The surface this binder covers is mostly helical. It joins the start of the target's chain, a patch of phenylalanines, and a later helix carrying leucine, glutamine and glutamate. The target is a Spo0A C-terminal domain-containing protein from Eubacteriales, possibly just one domain of it, and the binder is a nanobody. Every structure and outcome here is a computational prediction, and nothing has been measured.

The target reads: MDAEQLLRHLGATGRLVGFQYAAYMIDRVVREPNDIQLITKRLYPETARRFHTSASAVERAVRTLVRVIWQKEDHSFFNEVVGVPLTHSPSVSDFIDMSAAFLRRLNAQENTDESAYPSK

The starting nanobody reads: QVQLVEYGGGSVQAGGYLRLSCVASGSISSFSLLGWYRQAPGKERELVASITGGGVTAYADSVKGRFTISRDNAKNTVYLQMNSLKPEDTAVYYCAAVTIKPEFTMYWGQGTQVTVSS

Folding the sequences together gives this model.
Amino acid sequence: MDAEQLLRHLGATGRLVGFQYAAYMIDRVVREPNDIQLITKRLYPETARRFHTSASAVERAVRTLVRVIWQKEDHSFFNEVVGVPLTHSPSVSDFIDMSAAFLRRLNAQENTDESAYPSK
Amino acid sequence: QVQLVEYGGGSVQAGGYLRLSCVASGSISSFSLLGWYRQAPGKERELVASITGGGVTAYADSVKGRFTISRDNAKNTVYLQMNSLKPEDTAVYYCAAVTIKPEFTMYWGQGTQVTVSS
Repeated sequence: MDAEQLLRHLGATGRLVGFQYAAYMIDRVVREPNDIQLITKRLYPETARRFHTSASAVERAVRTLVRVIWQKEDHSFFNEVVGVPLTHSPSVSDFIDMSAAFLRRLNAQENTDESAYPSK
Repeated sequence: QVQLVEYGGGSVQAGGYLRLSCVASGSISSFSLLGWYRQAPGKERELVASITGGGVTAYADSVKGRFTISRDNAKNTVYLQMNSLKPEDTAVYYCAAVTIKPEFTMYWGQGTQVTVSS
């Protein structure tokens, strides 16, 4: 599963400006988990450069995306991804981190050696 | 332990259709995510389609618009409707299920062969 597929499962659509920004940042944090600690100094500016916008526009667009996901009538899958029922909307940083952590765990299980996982 | 069994694989000509079924030994309403993966000879296994407990679907770009995942909780069954089949869809198709609690666990079926000839 990639970040765009996860975002669609969370109830986001590609029509939201922040969709592409969130997908890029989630994929970055999947590969480099420590980049979440540098969201303001690295992730926002680098995302802004890639998409020809400002770091503040990236943050606002992703915050809007998170709000849309949180306001879905059924966000039960989001609660399962984070592992606990949330009582309030997560921050952009927490959202990116938890989404990347879910994808890392899923990717590890996809690569686990199983009897139903044939060689070639 | 949960067992998953795939049905409906076979051979079809390009432009044809198949419907895969995956029957679970237990309730599928307990899974956070259900999906279909495929693996062609010499290729890595790839996620084709997935569906959440709430019924939200997602697809690989290569199958979008041609394949449809669905579920029937009463029958403990997940389906993959495959339309407009192409030779590049030839693979072993695996059903998969994910539980997140109490531990993140992924279950696999044995796989079913799909062959699309030109």

We number residues sequentially along each chain, without an antibody scheme. Each round modifies the baseline, the best design so far.

We begin in the binder's CDR1 with Leu33 to Tyr. The leucine packs against the target's Met1, His9 and Phe77. With this replacement, the binder is predicted to hold the target more loosely. Tyrosine keeps only Met1, suggesting that its ring fits this spot poorly.

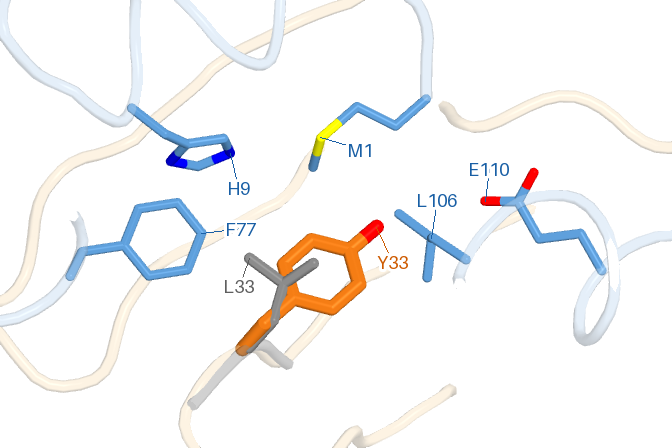
Leu33 to Tyr near the target's Met1, His9 and Phe77, with the old side chain gray, the new one orange and target residues blue. Here and below, any dashes link polar atoms that lie close in one sampled model; a bond that most other predictions lack is treated as absent in the text.

Round two is Gly53 to Arg, in CDR2, where glycine makes no lasting contact. Against the target, this variant shows a predicted gain in affinity. Arginine forms a salt bridge with the target's Glu80, probably putting an idle position to use. Arg53 joins the baseline.

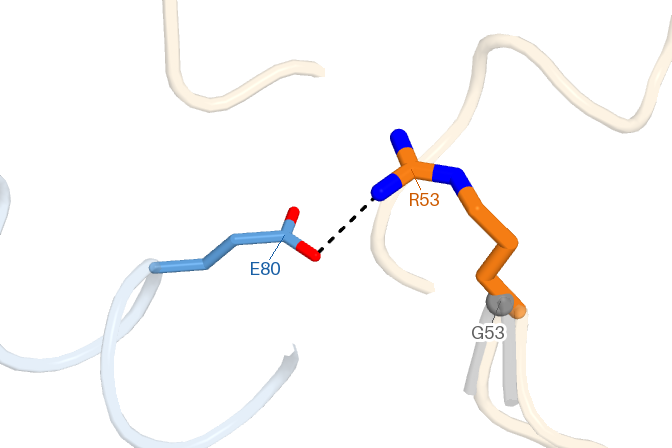
Gly53 to Arg, with the target's Glu80.

Next is Met106 to Arg, in CDR3. The methionine lies against the target's Leu106, Gln109 and Glu110. Modelled binding moves downward from the baseline. Yet arginine keeps that packing, forms a salt bridge with Glu110 and hydrogen-bonds to the backbone of the target's Leu106. These contacts don't explain the loss.

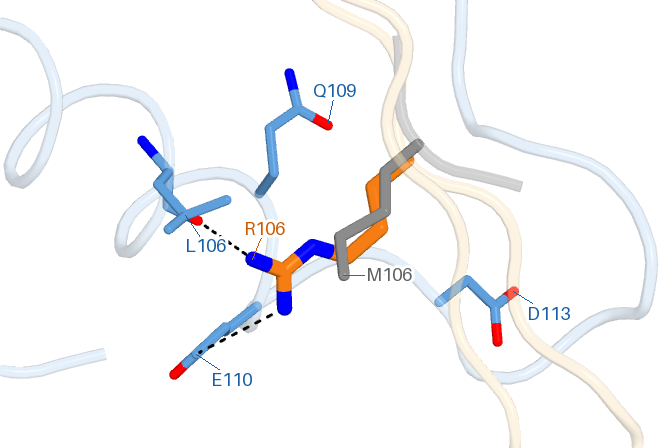
Met106 to Arg, with the target's Leu106, Gln109, Glu110 and Asp113.

Round four tries Tyr59 to Pro, in CDR2, where the baseline's tyrosine only grazes the target's Gln5. The variant is expected to bind about as before. Proline grazes Gln5 too, so this side chain seems to matter little. We keep tyrosine.

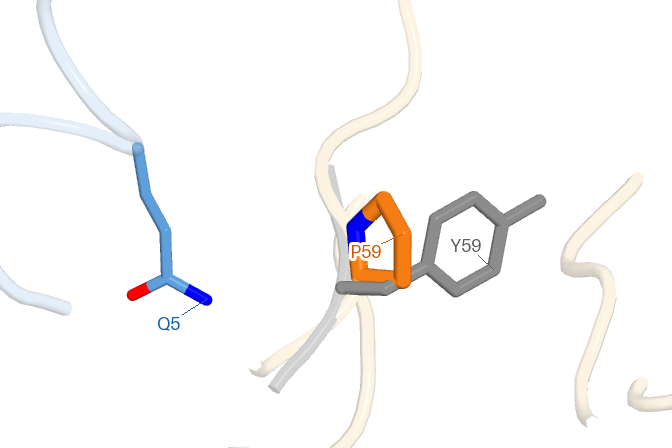
Tyr59 to Pro, with the target's Gln5.

Now comes Leu33 to Ile, replacing the leucine that meets the target's Met1, His9 and Phe77. The prediction is a loss in affinity. Isoleucine keeps Phe77 and reaches Phe102, but gives up Met1 and His9. Like tyrosine, it apparently cannot span what leucine spans.

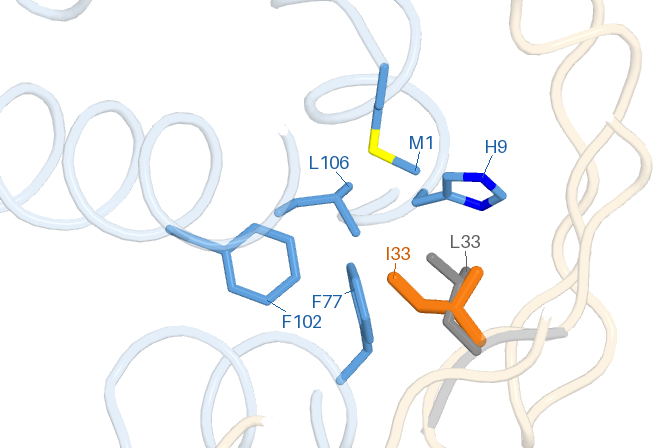
Leu33 to Ile, with the target's Met1, His9, Phe77 and Phe102.

Round six is Phe104 to Ile, in CDR3. The ring rests on the target's Phe102, Arg105, Leu106 and Gln109. Computed binding moves upward. Isoleucine keeps all those partners, and the binder's Val98 now packs against the target's Leu106. Perhaps the smaller hydrophobic side chain lets the loop settle closer. Ile104 is carried forward.

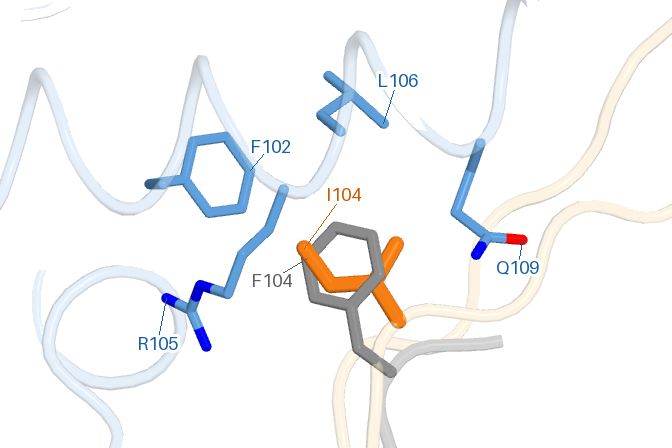
Phe104 to Ile, with the target's Phe102, Arg105, Leu106 and Gln109.

Round seven pairs Thr57 to Tyr with Ala58 to Thr, in CDR2. Thr57 skims the target's Arg8 and His9, while Ala58 sits against Gln5 and His9. Together they are predicted to loosen binding greatly. Tyr57 merely brushes His9; Thr58 keeps alanine's partners, adds Arg8 and hydrogen-bonds to His9. Crowding is possible, but we cannot blame either replacement individually.

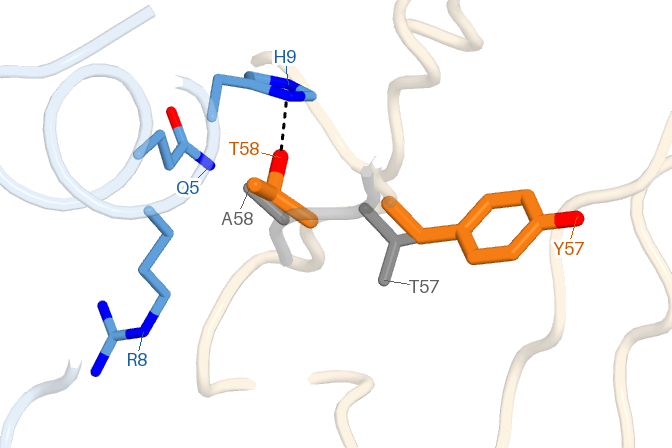
Thr57 to Tyr and Ala58 to Thr, with the target's Gln5, Arg8 and His9.

Then we have Thr57 to Pro, again removing the threonine that skims the target's Arg8 and His9. The result is a large predicted loss in affinity. No reliable bound arrangement emerges, so we have no contacts to interpret.

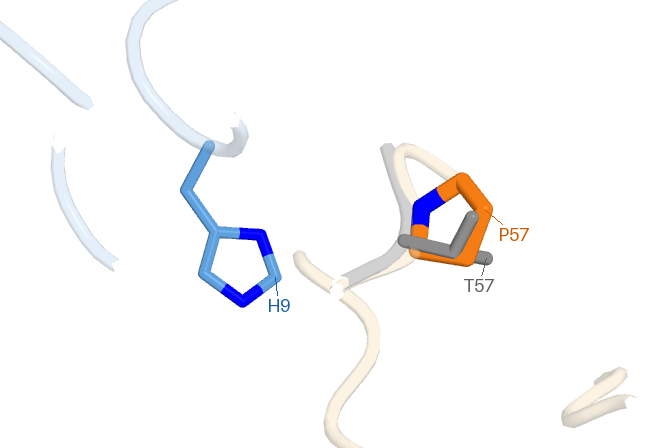
Thr57 to Pro, laid onto the earlier design's pose, with the target's His9.

Round nine combines Thr105 to Glu and Met106 to Leu, in CDR3. The threonine lightly touches the target's Gln109, and the methionine packs against its Leu106, Gln109 and Glu110. Modelled binding moves neither up nor down to speak of. The glutamate finds no steady partner, while the new leucine keeps Gln109 and Glu110, which may suffice. The baseline stands.

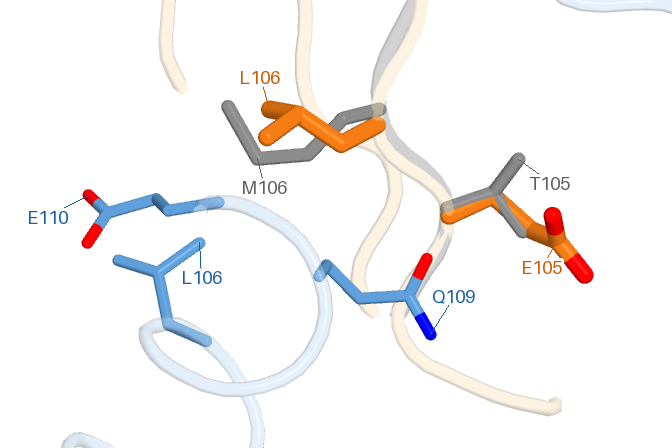
Thr105 to Glu and Met106 to Leu, with the target's Leu106, Gln109 and Glu110.

Round ten brings Thr105 to Lys and Tyr107 to Met, also in CDR3. Thr105 grazes the target's Gln109, and Tyr107 has no stable contact. This binder is expected to bind far more loosely. Lysine forms a salt bridge with the target's Asp113, and methionine finds no partner. The binder shifts, its Leu33 leaving Met1 and its framework Tyr37 leaving Glu110, which probably costs more than the bridge returns.

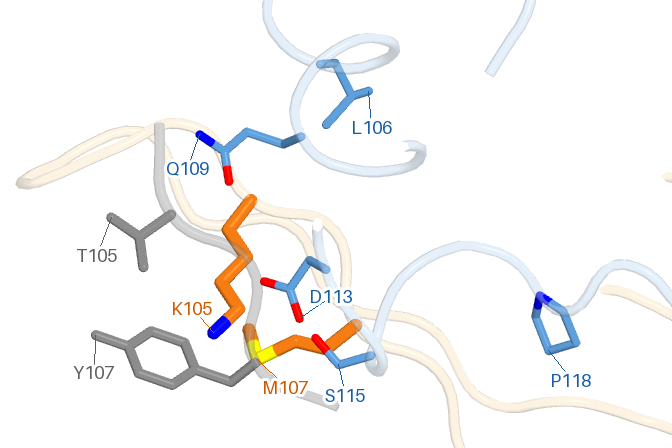
Thr105 to Lys and Tyr107 to Met, with the target's Leu106, Gln109 and Asp113.

Back in CDR2, we try Ser50 to Thr. The serine hydrogen-bonds to the target's His9. Predicted affinity suffers a large loss. The hydrogen bond survives, but the binder's Ile104 loses Gln109. The extra methyl group may disturb a close fit.

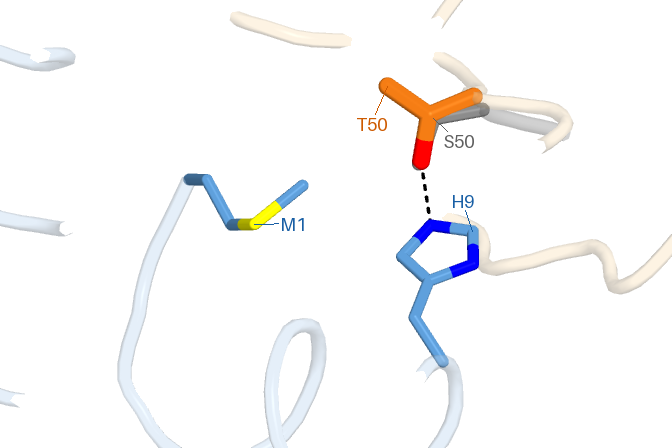
Ser50 to Thr, with the target's Met1 and His9.

Round twelve joins Thr57 to Pro with Ile100 to Val. Thr57 brushes the target's Arg8 and His9, and Ile100, in CDR3, packs against Glu80 and Phe102. Computed binding moves sharply downward, with no trustworthy placement of the binder. Since proline alone does the same, we learn little about valine.

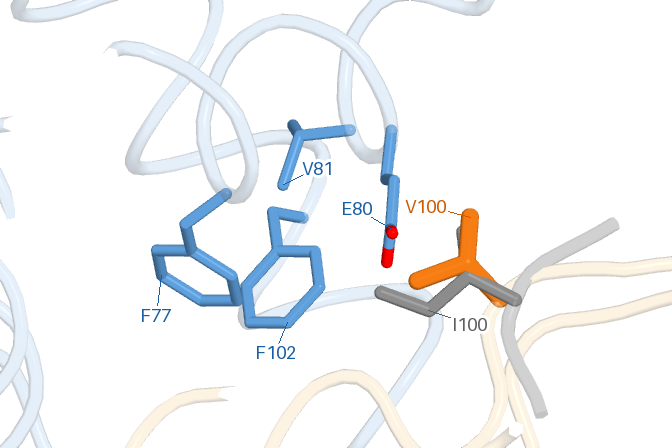
Ile100 to Val, with the target's Phe77, Glu80, Val81 and Phe102.

Next are Ile104 to Thr and Tyr107 to Met. The isoleucine contacts the target's Phe102, Arg105, Leu106 and Gln109; the tyrosine has no regular partner. The variant is predicted to bind much more weakly. Threonine loses Gln109, methionine just reaches the target's Tyr117, and the binder shifts, taking Leu33 off Met1. Polar threonine may suit this patch poorly, but both shifted variants share Met107, so either replacement could be responsible.

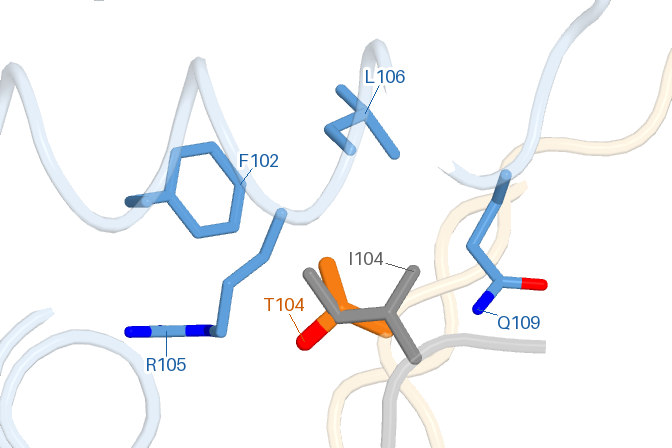
Ile104 to Thr, with the target's Phe102, Arg105, Leu106 and Gln109.

Round fourteen is Ala58 to Leu, where alanine nestles against the target's Gln5 and His9. The model gives a large loss in affinity. Leucine keeps both partners, but the binder's Leu33 and framework Leu47 lose Met1, despite a new backbone hydrogen bond from the binder's Met106 to Gln109. Extra bulk plausibly pushes this side of the interface apart.

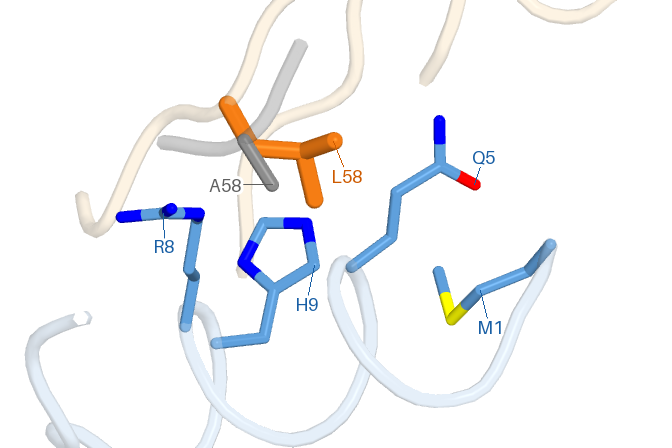
Ala58 to Leu, with the target's Met1, Gln5, Arg8 and His9.

Round fifteen couples Ser32 to Met, in CDR1, with Val56 to Leu, in CDR2. Serine hydrogen-bonds to the target's Glu80, while valine packs against His9 and bonds to it through the backbone. Modelled binding falls steeply. Leu56 preserves valine's contacts. Met32 lies against Ser76, Phe77 and Glu80, but the hydrogen bond and the Arg53 salt bridge both vanish. Losing Glu80's polar partners is a likely cause, though neither replacement is tested alone.

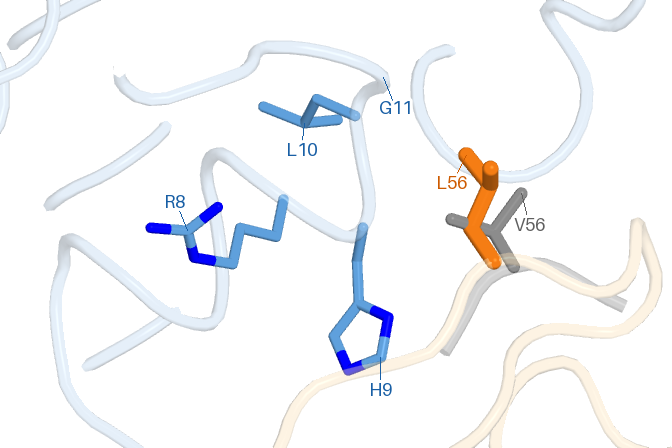
Val56 to Leu, with the target's Arg8, His9, Leu10 and Gly11.

Round sixteen combines Thr57 to Pro and Met106 to Arg. The threonine skims the target's Arg8 and His9, and the methionine lies against its Leu106, Gln109 and Glu110. With both adopted, the binder is predicted to bind more tightly. Proline skims the same residues, while arginine packs against Glu110 and hydrogen-bonds to the backbone of the target's Leu106. Each replacement fared worse alone, although arginine was tried before Ile104 arrived. The contacts don't explain the reversal, so the credit goes to the pair, and both are kept.

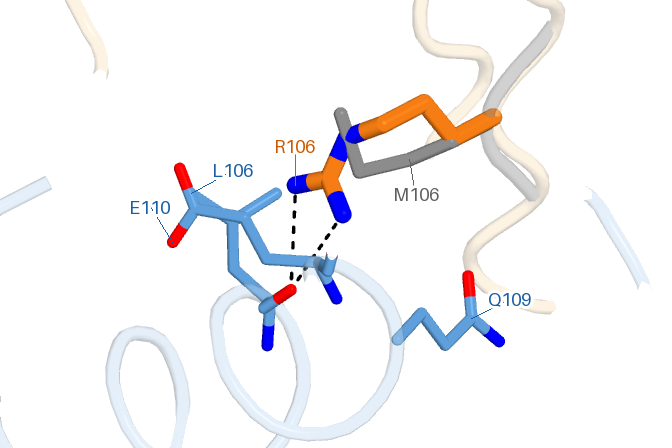
Met106 to Arg, with the target's Leu106, Gln109 and Glu110.

That makes our best design the one carrying Arg53, Pro57, Ile104 and Arg106. Its interface is modelled with confidence, and it is predicted to bind far better than the starting nanobody.

Its sequence reads: QVQLVEYGGGSVQAGGYLRLSCVASGSISSFSLLGWYRQAPGKERELVASITRGGVPAYADSVKGRFTISRDNAKNTVYLQMNSLKPEDTAVYYCAAVTIKPEITRYWGQGTQVTVSS

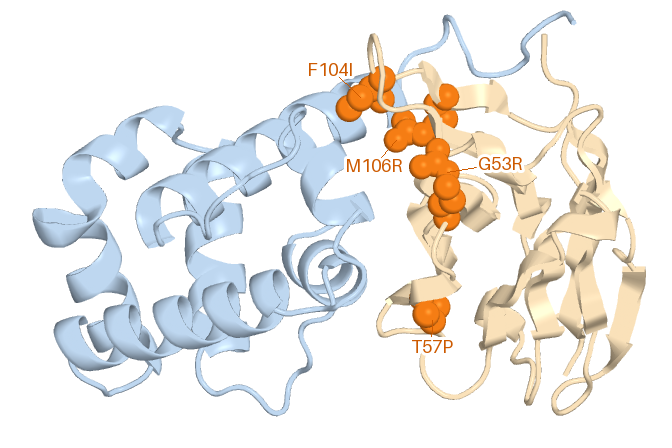
The whole final complex, target pale blue and binder pale orange, with side chains that differ from the start as orange spheres.

So what does this target want? Around its Met1, His9 and Phe77, the predictions favor a close fit: leucine at binder position 33, a small hydrogen-bonding serine at 50 and alanine at 58. At its Glu80, they favor polar partners, with Arg53 supplying positive charge beside Ser32. Along its Phe102 and Leu106, they favor aliphatic packing, with isoleucine preferred to phenylalanine at binder position 104 and supported by Val98 and Ile100. Arginine at binder position 106, facing Glu110, is favored only in the design that also has Pro57 and Ile104.

The predictions argue against added bulk at binder positions 50 and 58, reshaping Leu33, and combinations that strip Glu80 of its polar partners or shift the binder off Met1. A new salt bridge is worth having only when the design as a whole benefits.